A tyrosine in a surface loop, right beside an aspartate, marks one side of the binding site on RsfS, the ribosomal silencing factor, here from Myxococcota. From that loop the site runs across a set of strands to a helical stretch rich in aromatic residues and leucines. The binder is a helical minibinder of 94 residues. Every structure and outcome here is computed, and none is measured in a laboratory.

Target sequence: MANQAEGARLKTESSSPSSQTPVVGRELALKIAEAALEKKATRIEIIDVRDKVDYTDYVVVMSGRSDRQVAAIAGGVEEDLKHKYGARCSGVEGLPQGNWVLLDFGDVVVHIFHQDTRGYYDLEALWLDADRVEFEGQQANEGFVFP

Starting binder sequence: SREEYLEKLKDIAKEYGEVVEPTDTPYEIRNKIAELVLDSEDALKAFDKLLEKVSKESEEGKKVYEIYQEKKGRGELEKDVIRFIAYLILLVLN

Here is the predicted structure of the unmutated complex.
């Protein structure tokens, strides 16, 4: 998508839906969860951290069943968000190893863990008091806790 | 800001003898810190003091310190764990 600052973006032709409001914040987190479900990520949690830290607004945590699936989820989420919404990662960490992958979307930081290492890191313990965001498809997301 | 947090980690790495390259990513800087903390009692003490300061600044910082102390008390401060703790510092430090 664009390498330009968002402030310079203009609406385009009225006959084509080429102008978009940027997807940010909570909506961005929801679209990330949707993309992750399509790639069969499990235990997806969206955590609202706006009143907890300044670094980001939402943390999305999820699991993959293997290092290869973790990598596939990461690539799929990144590509879907870029292609469908023009949302770009400013940072990607943890590839190609696939044990703990971080995708930084600014407003949202995504953590993708190999299922066997997620409990060892226990990132969710930091956020026990934070609200969880409900999202479509939660029932297919076996083994997670709804806020 | 995120840039400010990264500069703080760079300062720690430089203080304890790591060469921080201009092109180092936040991940690479945290890896260098993890290696230092594993190899130097002085670097470990500095890391511990940073975490103690973080613990006094917010409830989230206190939780990060508790996570660190639990891993340390179990003898589980391995490279990947220290790198994870360094990430948590960046996440919660204001």
């Amino acid at each position: 998508m664009a390498n330009q600052a968002e402030g310079a973006r203009l609406k385009t032709e009225s006959s084509s839906p080429s102008s978009q409001t940027p997807v940010v914040g909570r909506e961005l987190a929801l679209k990330i969860a949707e993309a992750a479900l399509e790639k069969k990520a499990t235990r997806i949690e969206i955590i609202d951290v706006r009143d907890k830290v300044d670094y980001t607004d939402y943390v999305v945590v999820m699991s993959g069943r293997s290092d290869r699936q973790v990598a596939a989820i990461a690539g799929g989420v990144e590509e879907d968000l870029k292609h469908k919404y023009g949302a770009r990662c400013s940072g990607v960490e943890g590839l190609p190893q696939g044990n703990w992958v971080l995708l930084d979307f600014g407003d949202v930081v995504v953590h993708i863990f190999h299922q066997d290492t997620r409990g060892y890191y226990d990132l969710e313990a930091l956020w026990l008091d934070a609200d969880r965001v409900e999202f479509e498809g939660q029932q297919a997301n076996e083994g997670f806790v709804f806020p | 800001s995120r840039e400010e947090y990264l500069e703080k980690l760079k300062d720690i790495a430089k203080e304890y003898g790591e060469v921080v390259e201009p092109t180092d990513t936040p991940y690479e800087i945290r890896n260098k810190i993890a290696e230092l903390v594993l190899d130097s009692e002085d670097a470990l003490k500095a890391f511990d003091k940073l975490l103690e300061k973080v613990s006094k600044e917010s409830e989230e910082g206190k939780k990060v310190y508790e996570i660190y102390q639990e891993k340390k008390g179990r003898g589980e401060l391995e490279k990947d764990v220290i790198r994870f703790i360094a990430y948590l510092i960046l996440l919660v430090l204001n």

In the starting model, the binder's Arg2 and Tyr5, in helix 1, lie against that loop tyrosine, target Tyr55. Helix 2 brings Tyr27 and Arg30 to target Glu93, and helix 4 brings Lys63 and Val64 to target Leu126. Helix 5 spans the site, from Val81 beside target Tyr120, through Phe84 and Tyr87 on target Trp100, to Leu91 against target Tyr55.

Each variant is made from the best design so far, the baseline, and compared with it. Replacements are always in the binder.

The first variant combines Arg30Val in helix 2 with Asp80Gln in helix 5, and is predicted to leave the complex about as stable as before. Valine gives up the salt bridge to target Glu93, while position 80 stays in only glancing contact. Binder Tyr27 gains packing against target Leu102 and Asp104 and a hydrogen bond to the latter, which may offset the loss. The baseline stays.

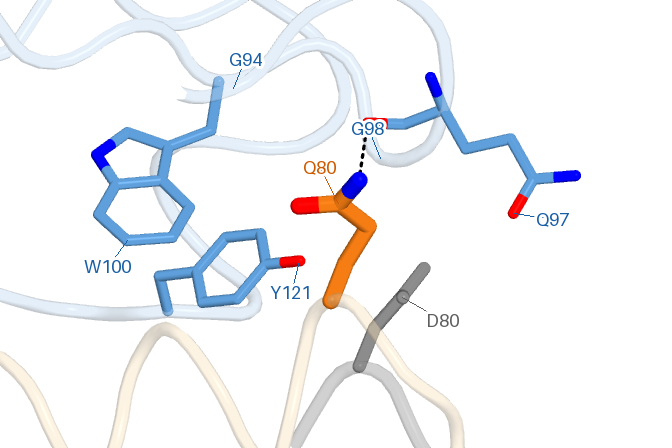
Asp80Gln near target Gln97, Trp100 and Tyr121, with the old side chain in gray, the new one in orange and target residues in blue. The close-ups each come from a single predicted structure, whose polar contacts are dashed; some don't hold up in repeat predictions, and the text doesn't count them.

Leu91Lys, in helix 5, is predicted to destabilize the complex. Leucine rests against target Tyr55 and Trp127. Lysine keeps Tyr55 and forms a salt bridge with target Asp104, but the binder shifts, and its Tyr87 loses packing against target Trp100 and His111. A new ion pair apparently does not repay the disturbed hydrophobic packing.

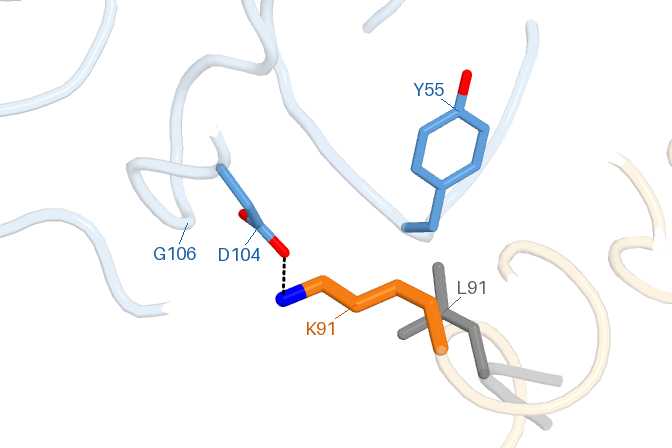
Leu91Lys with target Tyr55, Asp104 and Gly106, the old binder superimposed on the new pose.

With Arg2Tyr in helix 1 and Phe84Leu in helix 5, the design is expected to be a much weaker binder. In the baseline, Arg2 pairs with target Asp104 and hydrogen-bonds to the backbone of target Tyr55 and Gly106, while Phe84 sits among target Trp100, Tyr121 and Leu123. The variant cannot be placed reliably, so its contacts are unknown, and either replacement could be responsible.

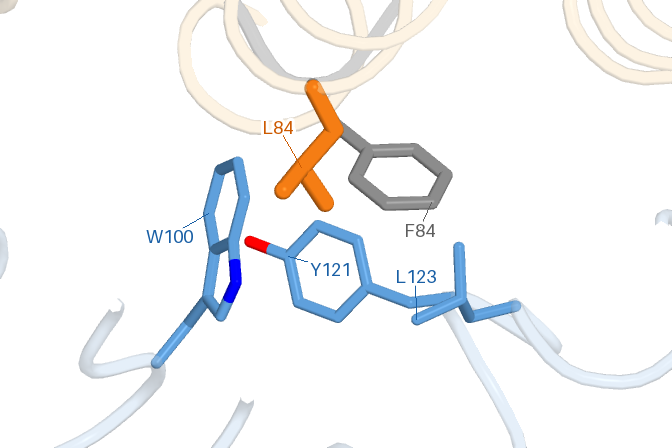
Phe84Leu among target Trp100, Tyr121 and Leu123, the variant overlaid on the earlier pose.

Glu4Arg in helix 1 and Thr25Ser in a loop are together predicted to stabilize the complex. Neither original residue holds a lasting contact with the target, nor does Ser25, and Arg4 only grazes target Asp54. Exchanging a negative charge for a positive one near an aspartate may help, although the replacements are not tested apart. Both enter the baseline.

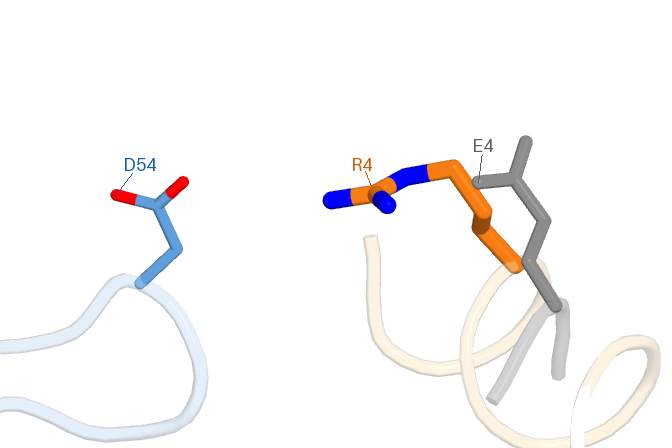
Glu4Arg beside target Asp54.

The variant with Asp80Gln and Val81Ile, neighbors in helix 5, is expected to be a far weaker binder. Baseline Val81 leans on target Tyr120, and Asp80 just brushes target Trp100 and Tyr121. No dependable arrangement emerges for the variant. Since Gln80 is tolerated alongside Val30, suspicion falls on the extra bulk of isoleucine, but that remains an inference.

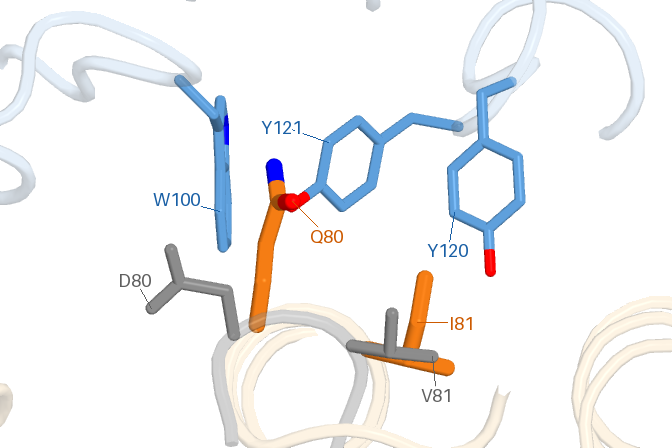
Asp80Gln and Val81Ile with target Trp100, Tyr120 and Tyr121, the variant overlaid on the earlier pose.

Pairing Phe84Leu with Leu88Glu, also in helix 5, is predicted to destabilize the complex greatly. Leu84 still meets target Trp100 and Tyr121 but no longer reaches Leu123, and binder Tyr87 comes away from Trp100. Glu88 presses against target Leu123 and Leu126, which the leucine only skims. Losing an aromatic ring and setting a carboxylate against nonpolar side chains are both plausible costs.

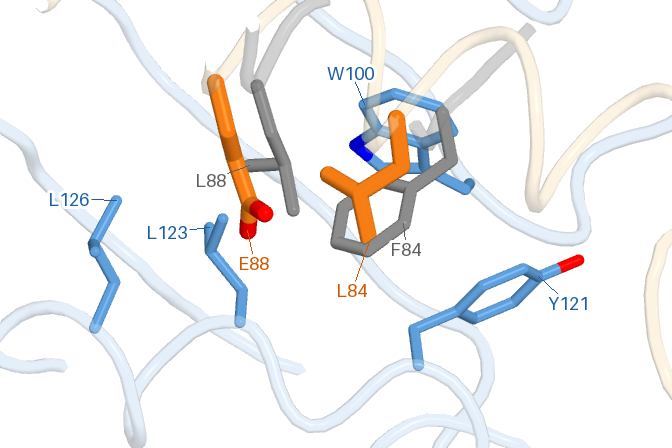
Phe84Leu and Leu88Glu with target Trp100, Tyr121, Leu123 and Leu126.

At the N-terminus, Ser1Met with Arg2Lys is expected to give a weaker binder. Position 1 makes little or no contact either way. Lys2 merely grazes target Asp54, without the arginine's hydrogen bonds to target Tyr55 and Gly106 or its salt bridge to Asp104. Binder Tyr5 also leaves target Tyr55. Charge alone seems insufficient here: arginine's flat guanidinium group can bridge acceptors that lysine's compact amine may not span.

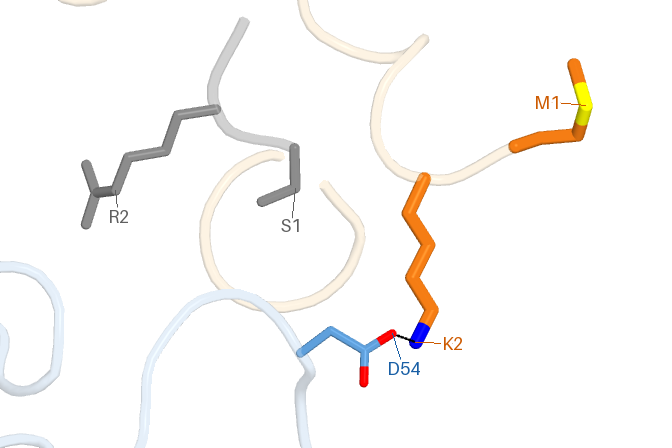
Arg2Lys and Ser1Met near target Asp54, the old binder superimposed on the new pose.

Tyr5Lys in helix 1, with Ile29Val in helix 2, is predicted to stabilize the complex greatly. Tyrosine lies against target Asp54 and Tyr55, whereas lysine forms a salt bridge with Asp54, a natural match for an acidic loop residue. Binder Leu90 now packs against target Tyr55, although binder Lys71 and Glu76 lose some contact with target Tyr120. Position 29 has no persistent contact before or after. Both replacements are carried forward.

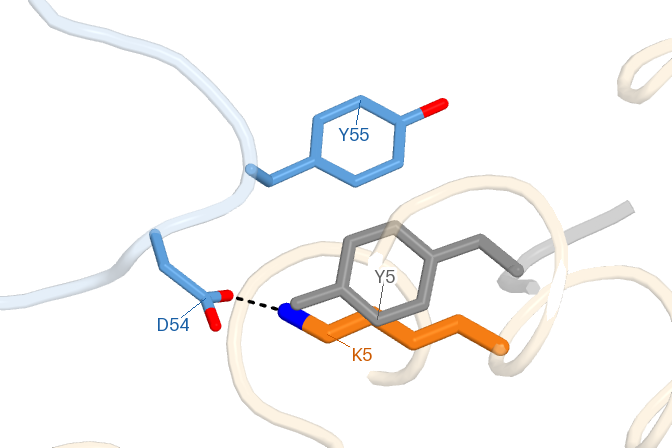
Tyr5Lys beside target Asp54 and Tyr55.

Val81Ala and Phe84Ile, both in helix 5, are expected to make a much weaker binder. Alanine loses the valine's packing on target Tyr120. Isoleucine keeps target Trp100 but lets go of Tyr121 and Leu123. New contacts appear nearby, including binder Leu88 against target Leu123, yet the smaller side chains probably leave this aromatic patch underfilled.

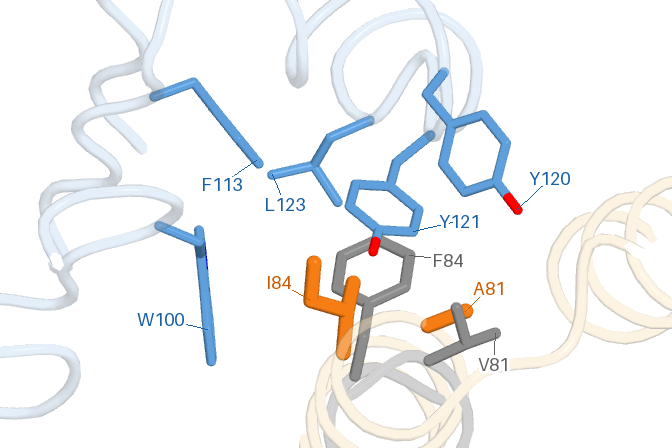
Phe84Ile and Val81Ala with target Trp100, Tyr120, Tyr121 and Leu123.

Combining Arg30Tyr in helix 2 with Glu76Lys in the loop before helix 5 is predicted to destabilize the complex severely. Tyr30 rests against target Glu93 but cannot pair with its charge as arginine does. Position 76 trades packing on target Tyr120 for a hydrogen bond from its own backbone. The Val30 variant also lacks the salt bridge and holds steady, so that loss alone is an incomplete explanation.

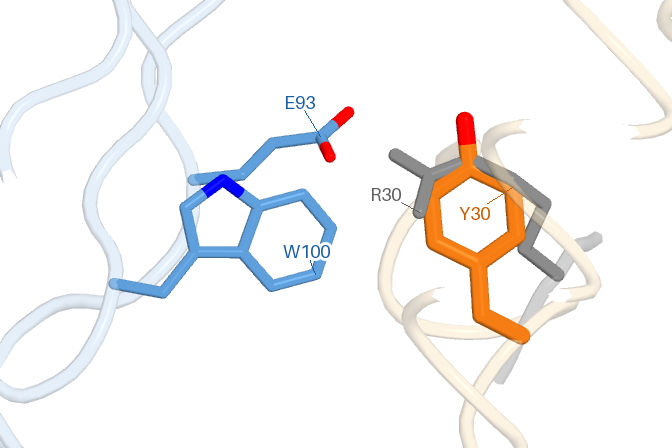
Arg30Tyr near target Glu93 and Trp100.

Ala13Leu, in helix 1, is expected to yield a stronger binder. Neither side chain makes a sustained contact with the target, so the contacts do not explain the gain. Leucine might improve packing within the binder itself. It joins the baseline.

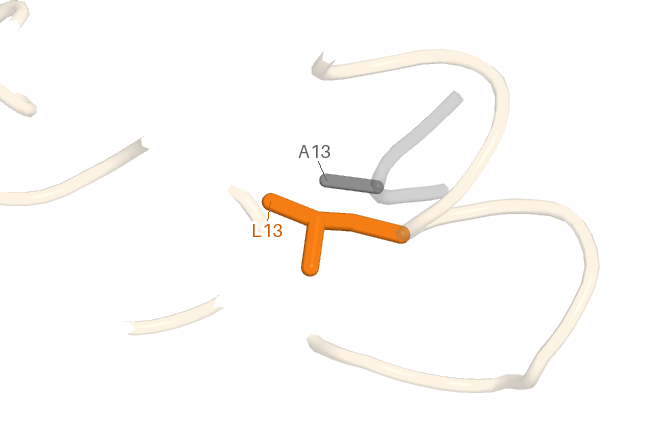
Ala13Leu, with no target residue near enough to be drawn.

The helix 5 pair Leu88Phe and Leu91His is predicted to destabilize the complex greatly. Phe88 makes fuller contact with target Leu126 than leucine does, and His91 stays on target Tyr55. However, the binder shifts, and its Arg2 turns to target Asp54, abandoning Asp104 and the backbone of Tyr55 and Gly106. Rings that look acceptable locally may thus disturb an anchor on another helix.

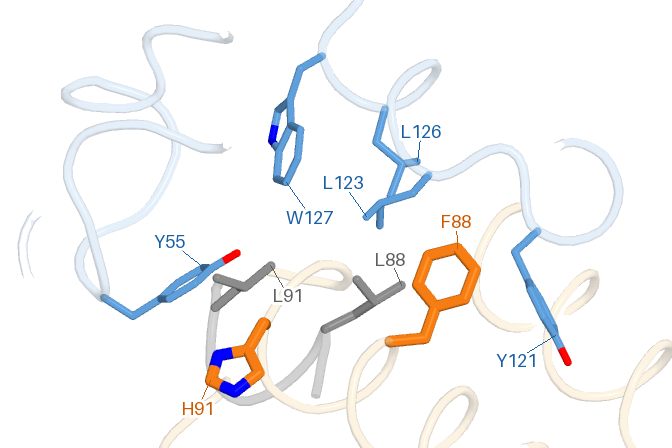
Leu91His and Leu88Phe with target Tyr55, Leu123, Leu126 and Trp127.

A variant carrying Arg30His in helix 2 and Lys71Leu in helix 4 is expected to be a weaker binder. The salt bridge to target Glu93 becomes a hydrogen bond, and the lysine's hydrogen bond to the backbone of target Tyr120 becomes nonpolar contact. Binder Tyr87 also loses its hydrogen bond to target His111. Added packing around target Tyr120 and Tyr121 does not appear to compensate.

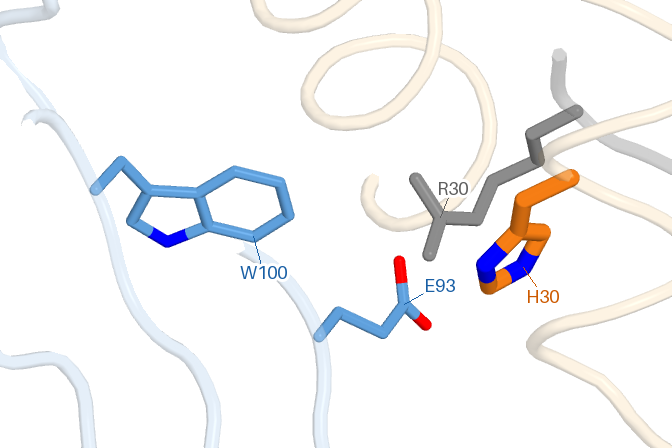
Arg30His near target Glu93 and Trp100.

Tyr87Phe, in helix 5, leaves predicted stability essentially unchanged. Removing the hydroxyl removes the hydrogen bond to target His111. The ring stays against target Leu102 and His111, exchanging Trp100 for Tyr55 and Val109. This suggests that the hydrogen bond is dispensable while the ring stays well packed. The baseline keeps tyrosine.

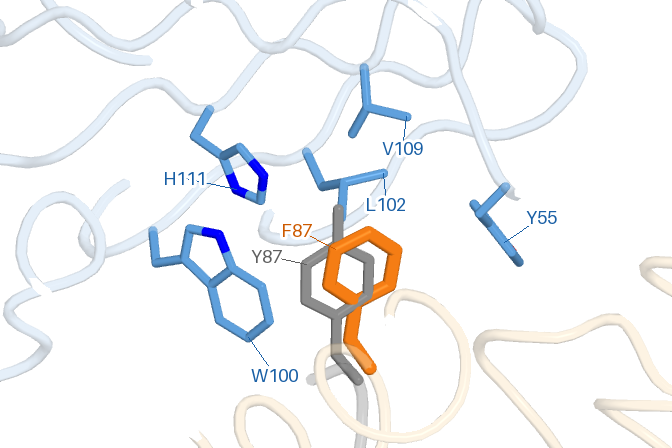
Tyr87Phe among target Tyr55, Trp100, Leu102, Val109 and His111.

With Glu78Thr in a loop and Asp80Glu in helix 5, the binder is expected to be neither appreciably stronger nor weaker. Threonine drops the hydrogen bond to target Tyr120, but binder Glu76 picks one up, perhaps standing in for it. Position 80 still only skims target Tyr121. Neither replacement is kept.

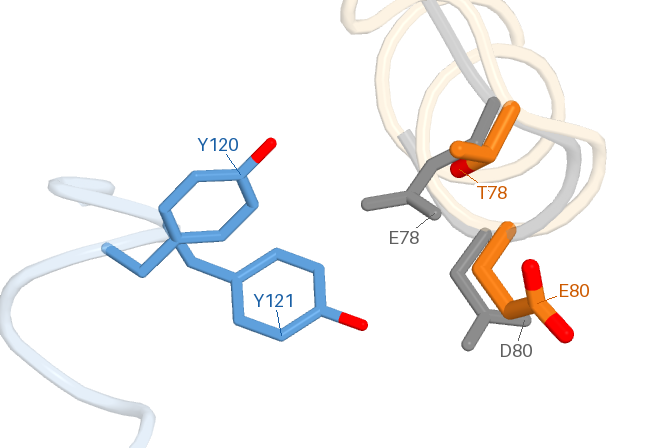
Asp80Glu and Glu78Thr near target Tyr120 and Tyr121.

Lys63His in helix 4 and Leu91Ser in helix 5 are together predicted to destabilize the complex severely. His63 remains against target Leu126 but loses the salt bridge to target Asp129. Ser91 still touches target Tyr55, with much less nonpolar surface to offer. Binder Arg2 also loses its hydrogen bonds to the target backbone, and binder Val64 leaves target Leu126. Either replacement may contribute.

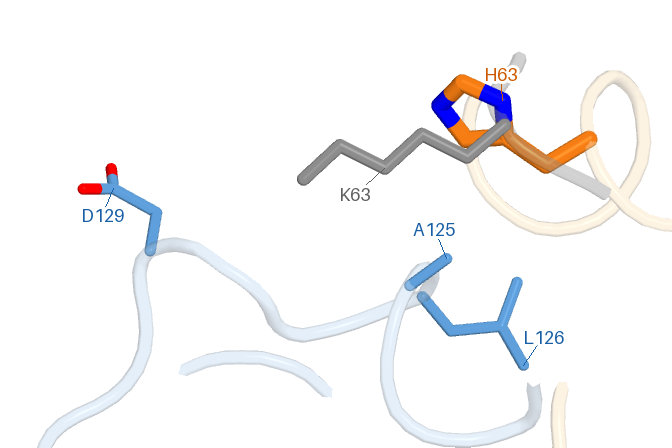
Lys63His with target Ala125, Leu126 and Asp129.

Lys5Tyr, which restores the starting residue in helix 1, is expected to give a far weaker binder. The salt bridge to target Asp54 disappears, and this time tyrosine finds no stable contact. Because only position 5 changes, the result points to lysine as a major source of the gain from Tyr5Lys with Ile29Val. Lys5 stays.

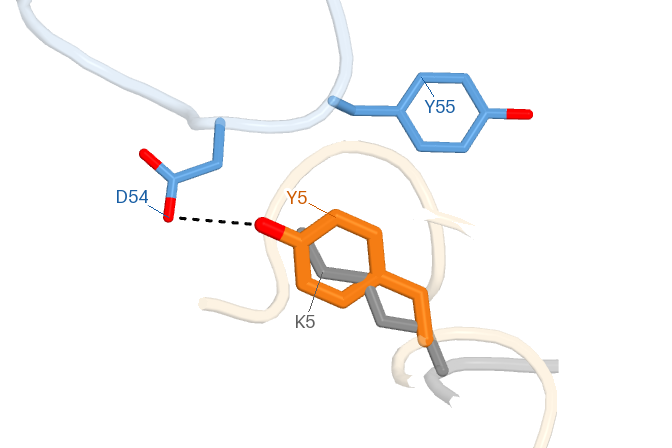
Lys5Tyr beside target Asp54 and Tyr55.

The best design overall is the baseline reached with Ala13Leu, which also carries Glu4Arg, Tyr5Lys, Thr25Ser and Ile29Val. Its interface is modelled with confidence, and it is expected to be a much stronger binder than the starting design.

Final binder sequence: SRERKLEKLKDILKEYGEVVEPTDSPYEVRNKIAELVLDSEDALKAFDKLLEKVSKESEEGKKVYEIYQEKKGRGELEKDVIRFIAYLILLVLN

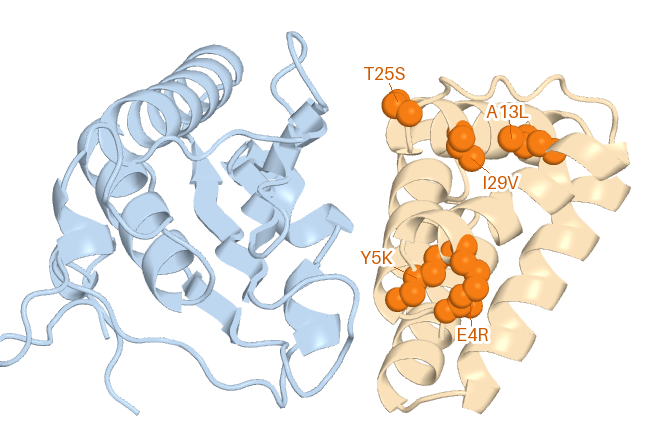
The final complex, with the target in pale blue, the binder in pale orange and side chains that differ from the start as orange spheres.

For this target, the predictions favor a hydrophobic helix flanked by well-placed positive charges. The clearest preference is for lysine at binder position 5, facing target Asp54. Arginine appears to suit position 2, where it links target Asp104 with the backbone of Tyr55 and Gly106. Binder Lys63 opposite target Asp129 is worth keeping, though it is never replaced alone, and the case for Arg30 opposite target Glu93 is mixed. Leucine is favored at position 13 despite having no steady target contact.

Along helix 5, the predictions favor valine at 81 against target Tyr120, phenylalanine at 84 among target Trp100, Tyr121 and Leu123, tyrosine or phenylalanine at 87 over target Leu102 and His111, and leucine at 91 against target Tyr55. They argue against tyrosine at 5 and lysine at 91. On the less direct evidence of paired replacements, they also discourage other polar residues at 91, smaller aliphatic residues at 84, a change of size at 81, and glutamate or phenylalanine at 88.